Interviewer: The target is a cytochrome c domain-containing protein from Flavobacteriaceae: MKSINIPILLLSLIILSGCSNDSQSDLVEEQNPGASVTYSNTIQAIINNNCVGCHSNPPRNGAPFPLSNFDEVSTRANSGQLLRAISRQTGEPRAMPPSGRLPQATIDLVEQWIDEGLQEN

The starting nanobody, numbered sequentially like the target, is: AVQLQASGGGFVQPGGSLRLSCAASGFTISTRRMGWFRQAPGKEREFVSSILTRILFYQYADSVKGRFTISRDNSKNTVYLQMNSLRAEDTATYYCAKKNYRRYGGSSYYWGQGTQVTVSS

A model of the two together, with the target as the first chain:
Amino acid sequence: MKSINIPILLLSLIILSGCSNDSQSDLVEEQNPGASVTYSNTIQAIINNNCVGCHSNPPRNGAPFPLSNFDEVSTRANSGQLLRAISRQTGEPRAMPPSGRLPQATIDLVEQWIDEGLQEN
Amino acid sequence: AVQLQASGGGFVQPGGSLRLSCAASGFTISTRRMGWFRQAPGKEREFVSSILTRILFYQYADSVKGRFTISRDNSKNTVYLQMNSLRAEDTATYYCAKKNYRRYGGSSYYWGQGTQVTVSS
């Protein structure tokens, strides 16, 4: 006998959807790495492993200049040619390497070297 | 502590202009890649523009080239985004960002609170 109609809206659970949460899924390792990036400790290996097959001395396969030593690499880094070329997407004109874009982490090491003043050692 | 204070957002008609400012503290902007990102409701945060300050290397998203200009004032430790010819699709929260480098490659961005830009007729 008799229906029970209790529309109870008691639990106003404040669903905190208000604050946008950005970056929690981003793995931010550290704000400051321990060692500076130099040509001798980092950049030389990157260039030798990825560039000097064509940018040798003398250059091969139509490469317009060598990248075989610090002075040659730092000249192209200082002008912006190096970072522009490696930052392009695969298939764009003048994107380097021609075989495909380097991993972004590798490009970031070159950028860090430039930002830190193109230190040789 | 690193802080980025973005400001200058507001309501503007299509075809109008706004200038965003990003005052930085806790670091010197002249030794970092600084940038602007934006996020429209229900969309992922997207790249807008950046400047690598040592070599004056500028980057822009294709959607803003020719309309937006990134700049800096080192004496005020401040980055700017001049936004011209604004369109409804530019409506978003705009974030100023500082690039951080990881120990062995890779990077992340730090950014603070954004400033709202609303373009509506």

Every structure and outcome here is predicted, not measured.

How do you rate changing the binder's arginine 54 to serine, tyrosine 101 to asparagine and serine 107 to asparagine?

Designer: Harmful, the predictions say. In the starting binder, Arg54 hydrogen-bonds to the target's backbone at Ile114 and Asp115, Tyr101 to target Glu111 and Asp115, and Ser107 to target Asp108. The variant has no reliable pose, so I can't apportion blame. The start remains the current lead.

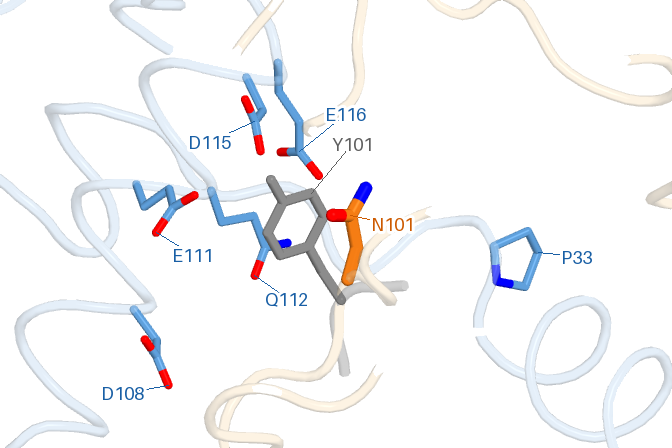
Binder tyrosine 101 to asparagine, with the old side chain gray, the new one orange and target residues, including Glu111 and Asp115, blue. These views use one predicted model apiece and draw its polar contacts as dashes; the text counts only contacts that most of the models share.

Interviewer: What do arginine 33 to lysine, arginine 54 to glutamate and asparagine 100 to arginine do to the complex?

Designer: They are predicted to weaken it, leaving its arrangement uncertain. Lysine keeps the charge that pairs binder Arg33 with target Glu111, and binder Asn100 has no steady contact to lose. Glutamate at 54 might repel target Asp115, though this design doesn't isolate that.

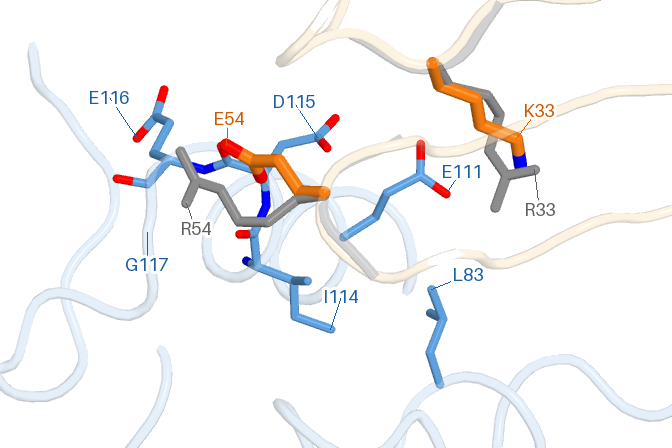
Binder arginine 54 to glutamate and arginine 33 to lysine, overlaid on the lead's pose near target Glu111 and Asp115.

Interviewer: Gain or loss: leucine 52 to lysine, arginine 54 to threonine and arginine 103 to leucine?

Designer: A predicted loss, with no dependable placement. In the lead, Leu52 rests against target Glu111 and Asp115, while binder Arg103 only grazes a loop. Disturbing Leu52 and Arg54 together may be the cost.

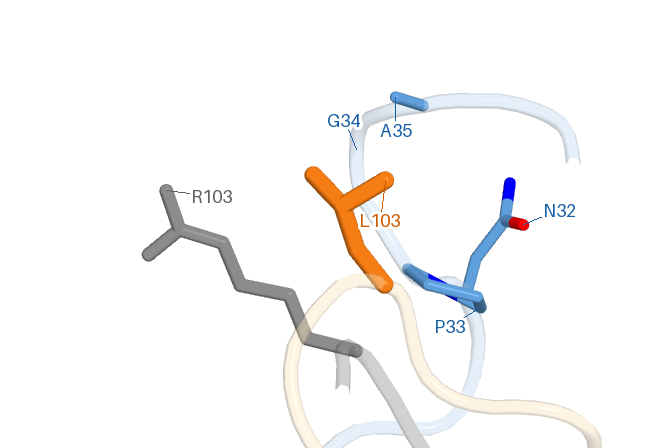
Binder arginine 103 to leucine, overlaid on the lead's pose near target Pro33 and Gly34.

Interviewer: How do you rate arginine 103 to tyrosine alone?

Designer: Neutral, by prediction. Arginine brushes target Glu29, Pro33 and Gly34; tyrosine merely brushes target Ala35. The binder shifts and its Ser107 loses a backbone hydrogen bond. Neither large side chain seems to offer much, and the lead stays.

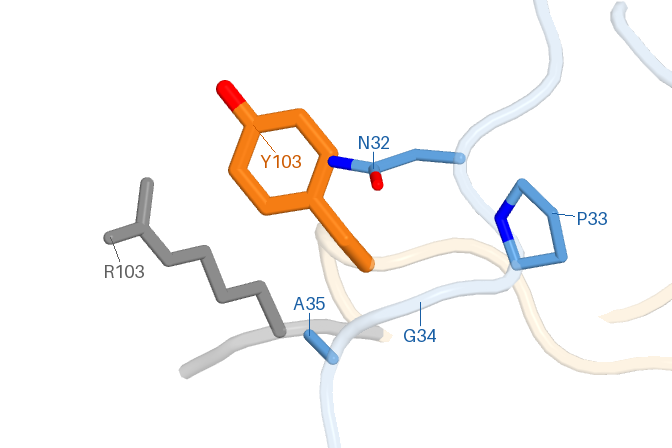
Binder arginine 103 to tyrosine, beside target Asn32 through Ala35.

Interviewer: What do threonine 31 to tyrosine, isoleucine 55 to methionine and lysine 99 to glutamine do to binding?

Designer: They weaken predicted binding. Glutamine lacks the charge behind Lys99's salt bridges to target Asp108 and Glu111, a plausible cause. But binder Ile55 also lies against target Ile114, Thr31 skims target Asp115, and no clear pose separates the effects.

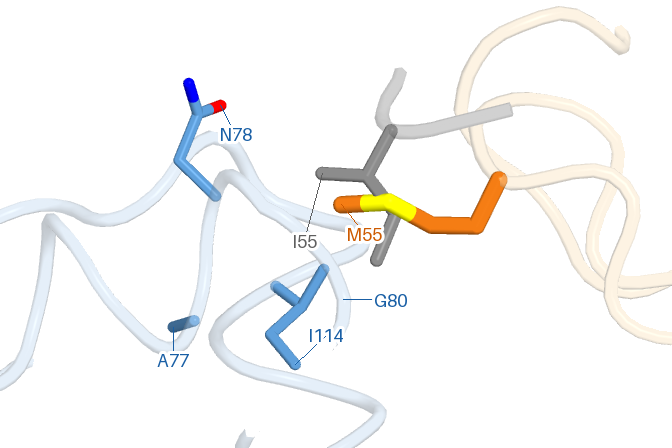
Binder isoleucine 55 to methionine, near target Gly80 and Ile114.

Interviewer: Are leucine 52 to tyrosine, glutamine 59 to tyrosine and asparagine 100 to threonine a gain or a loss?

Designer: A computed loss, without a trustworthy pose. Of these binder residues, only Leu52 touches the target consistently, so a bulky ring might crowd that spot.

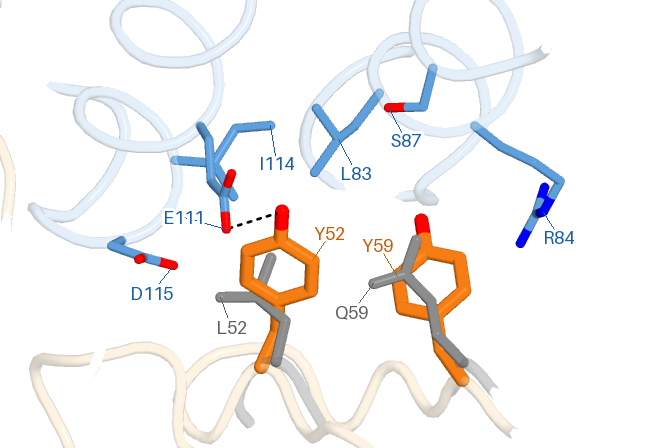
Binder leucine 52 and glutamine 59 to tyrosine, near target Leu83, Arg84 and Glu111.

Interviewer: Rate arginine 33 to isoleucine.

Designer: Most likely neutral, as modelled. Isoleucine still leans on target Glu111 but gives up the salt bridge, and binder Leu52 loses its packing. A new hydrogen bond from the isoleucine's backbone to target Asp115 may compensate. The change isn't kept.

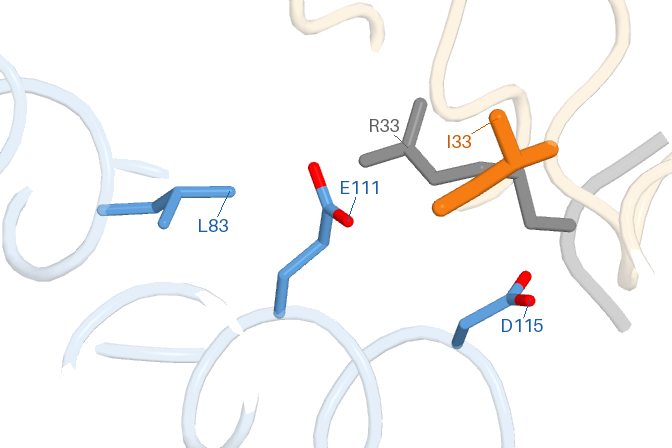
Binder arginine 33 to isoleucine, with target Leu83, Glu111 and Asp115.

Interviewer: What happens to the complex with leucine 52 to glutamate, tyrosine 101 to isoleucine and serine 107 to glycine?

Designer: It is expected to weaken, and no convincing pose emerges. The binder loses hydroxyls that bond to target Asp108, Glu111 and Asp115, and brings a negative charge toward those same acids. Either could hurt.

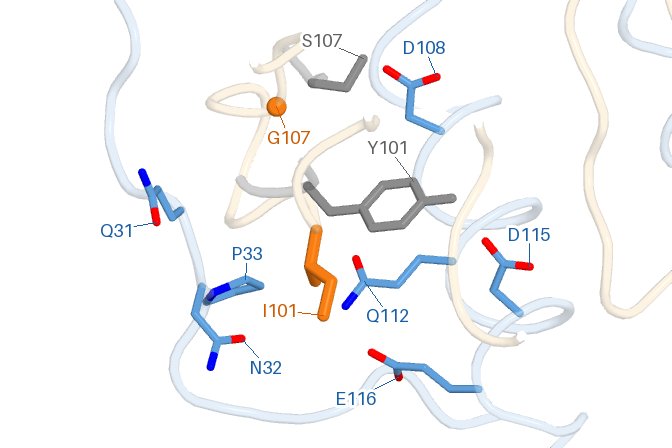
Binder tyrosine 101 to isoleucine and serine 107 to glycine, overlaid on the lead's pose near target Asp108 and Asp115.

Interviewer: Gain or loss: arginine 33 to lysine, tyrosine 101 to asparagine and serine 107 to histidine?

Designer: A wash in the predictions, so the lead stands. Lysine preserves the salt bridge to target Glu111 and adds a backbone bond to target Asp115. Histidine hydrogen-bonds to target Asp108, and asparagine moves against target Glu116. These contacts may offset the bonds lost at binder positions 54, 99 and 101.

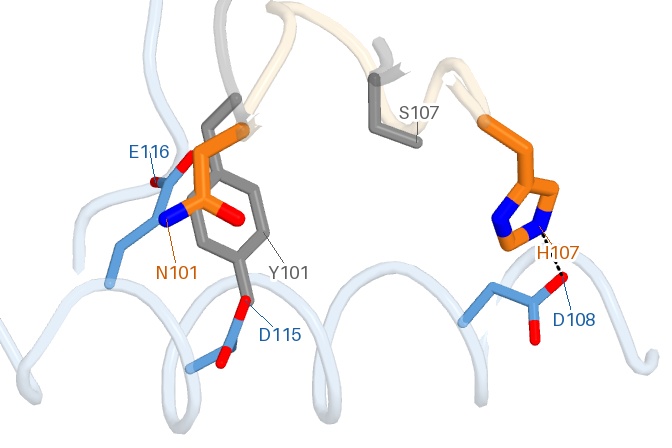
Binder tyrosine 101 to asparagine and serine 107 to histidine near target Asp108 and Glu116, with the old binder overlaid on the new pose.

Interviewer: How do you rate arginine 103 to glycine?

Designer: Beneficial, the predictions suggest, and it becomes the current lead. Glancing loop contacts give way to a hydrogen bond from the glycine's backbone to target Gln112. Glycine's flexibility may let the CDR3 loop settle differently. Binder Ile55 also gains packing against target Gly80 and Leu83, while binder Leu52 and Arg54 lose some.

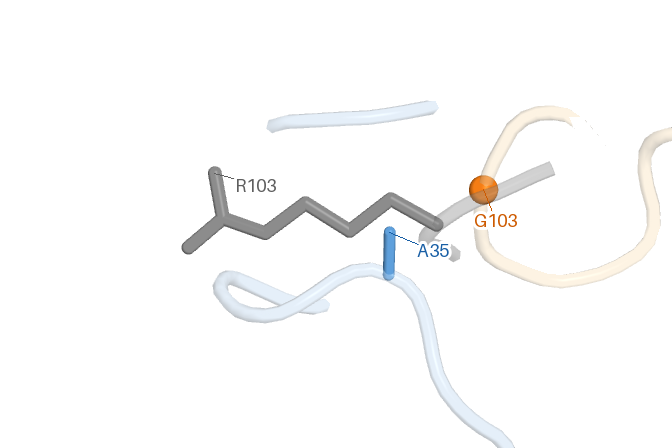
Binder arginine 103 to glycine near target Ala35, with the old binder overlaid on the new pose.

Interviewer: What does tyrosine 101 to aspartate do to that complex?

Designer: Weakens it, as computed, with no settled pose. The ring lies against target Gln112 and Asp115. Aspartate removes that surface and probably faces repulsion from the acidic helix.

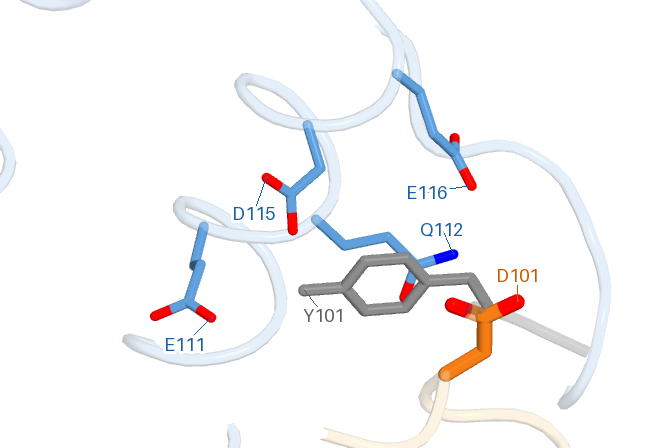
Binder tyrosine 101 to aspartate, near target Glu111, Gln112 and Asp115.

Interviewer: Is arginine 54 to leucine a gain or a loss?

Designer: Neither, by prediction, and it isn't carried forward. Arginine's hydrogen bond to the backbone of target Ile114 gives way to faint contacts there and with target Ala77 and Asn78. Binder Leu52 picks up target Leu83. Arginine thus seems replaceable in this lead.

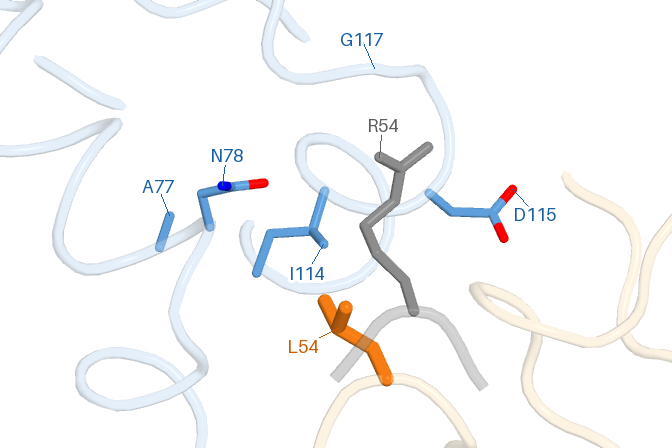
Binder arginine 54 to leucine, near target Ala77, Asn78 and Ile114.

Interviewer: Rate isoleucine 55 to lysine, tyrosine 101 to asparagine and tyrosine 104 to alanine.

Designer: Predicted to be very harmful, with no credible pose. In the lead, Ile55 meets target Gly80 and Leu83, and Tyr104 covers target Val37, Thr42 and Leu109. The design puts charge at a nonpolar contact while removing both rings, so the damage could be shared.

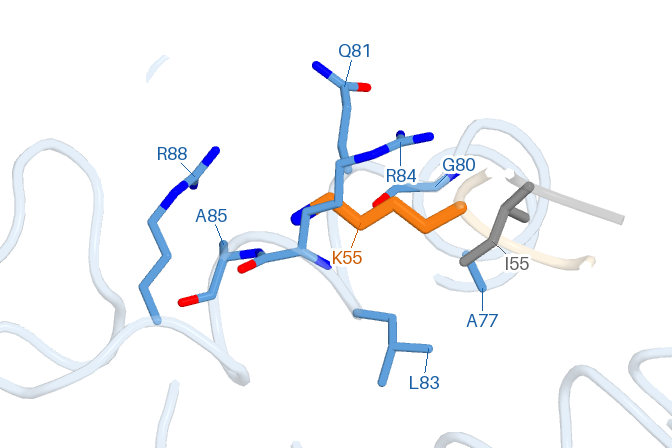
Binder isoleucine 55 to lysine, overlaid on the lead's pose near target Gly80, Leu83 and Arg84.

Interviewer: What does arginine 32 to glycine do to the complex?

Designer: It strengthens predicted binding and joins the current lead. Arginine hardly reaches target Asp115, whereas glycine hydrogen-bonds to it through the backbone, perhaps because less bulk allows a closer approach. Binder Leu52 gains contact with target Ile114 and Asp115, although binder Ile55 leaves target Gly80 and Leu83.

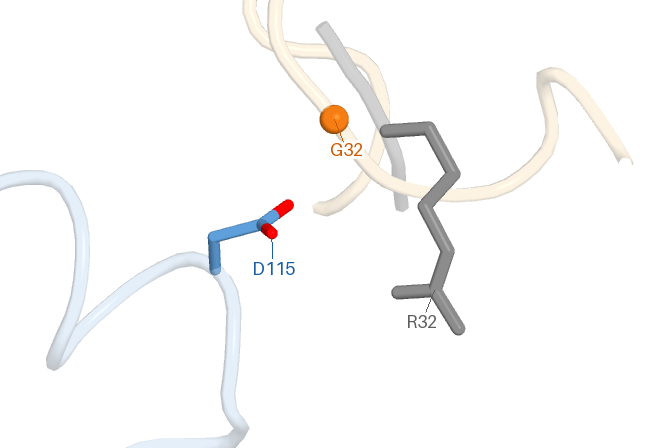
Binder arginine 32 to glycine, beside target Asp115.

Interviewer: Gain or loss: arginine 33 to tyrosine, arginine 102 to leucine and tyrosine 104 to glycine?

Designer: A modelled gain, and all three enter the current lead. Tyr33 rests on target Glu111 without the salt bridge, Leu102 remains peripheral, and Gly104 only skims target Leu109, where tyrosine packed. The shifted binder adds a hydrogen bond from its Tyr58 backbone to target Arg84. These contacts don't clearly explain the gain, and no single change earns the credit.

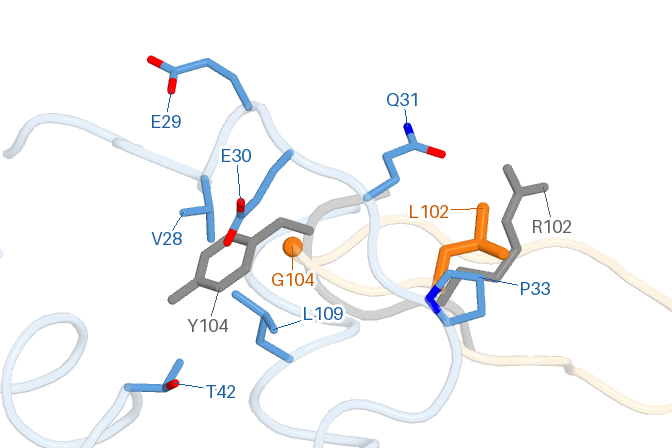
Binder arginine 102 to leucine and tyrosine 104 to glycine, near target Glu29, Gln31 and Leu109.

Interviewer: How do you rate isoleucine 55 to lysine by itself?

Designer: Severely harmful, according to the predictions, and the binder can't be placed reliably. In this lead, Ile55 sits against target Ile114. Burying a charged amine at that hydrophobic contact is probably costly.

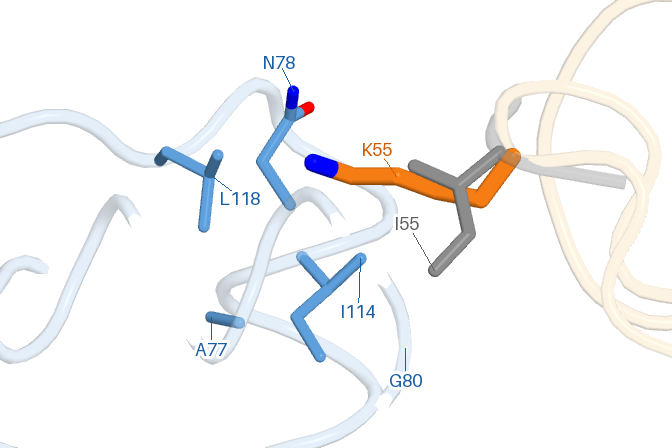
Binder isoleucine 55 to lysine, overlaid on the lead's pose near target Ala77 and Ile114.

Interviewer: What do phenylalanine 57 to tyrosine, glycine 103 to proline and serine 107 to isoleucine do to binding?

Designer: They are predicted to weaken it. Tyr57 stays on target Leu83 and Arg84 and bonds to the latter's backbone, but binder Tyr58 loses its own bond to that arginine. Ile107 touches target Asp108 without serine's hydrogen bond, and Pro103 loses glycine's light contacts and may stiffen the loop. Any of these could contribute.

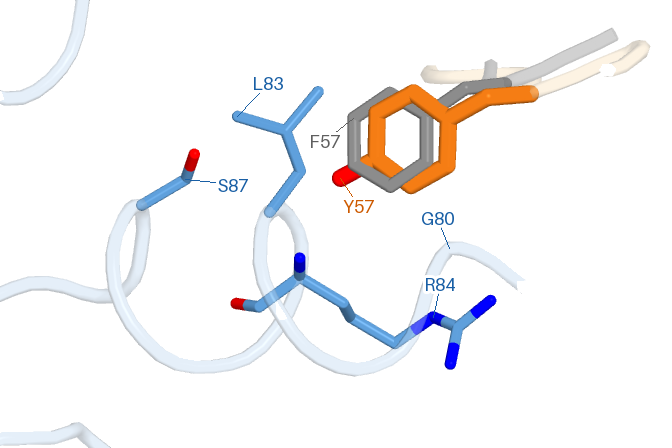
Binder phenylalanine 57 to tyrosine, near target Gly80, Leu83 and Arg84.

Interviewer: Which design is best overall?

Designer: The one combining arginine 32 to glycine, arginine 33 to tyrosine, arginine 102 to leucine, arginine 103 to glycine and tyrosine 104 to glycine. Its predicted binding is far better than the start's, with moderate confidence in the interface: AVQLQASGGGFVQPGGSLRLSCAASGFTISTGYMGWFRQAPGKEREFVSSILTRILFYQYADSVKGRFTISRDNSKNTVYLQMNSLRAEDTATYYCAKKNYLGGGGSSYYWGQGTQVTVSS

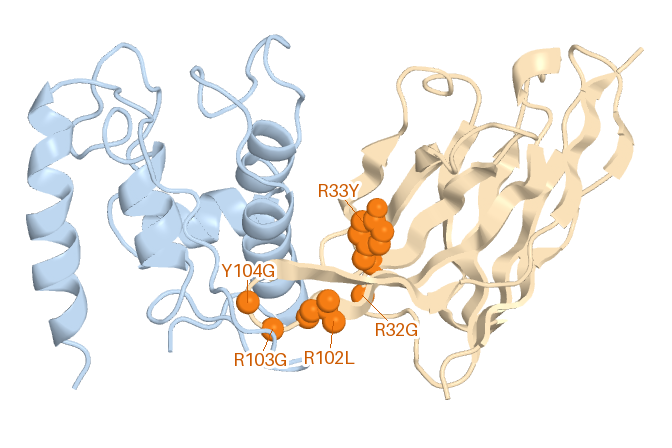
The whole final complex, with the target pale blue, the binder pale orange and side chains that differ from the start as orange spheres.

Interviewer: What does this target want from a binder?

Designer: The predictions favor well-placed partners for its acidic helix: a positive Lys99 bridging target Asp108 and Glu111, a hydrogen-bonding side chain at binder position 107, and Tyr101 along target Glu111, Gln112 and Asp115, though asparagine is tolerated there in one combination. They also favor hydrophobic packing, with binder Leu52 and Ile55 on target Ile114, and binder Phe57 on target Leu83 and Arg84.

An acidic surface doesn't reward every arginine. Glycine does better at binder positions 32 and 103, and positions 33 and 54 accept uncharged replacements. The predictions argue most clearly against lysine at 55 and aspartate at 101. More tentatively, since these come only in combinations, they discourage acids at 52 or 54 and losing the charge at 99.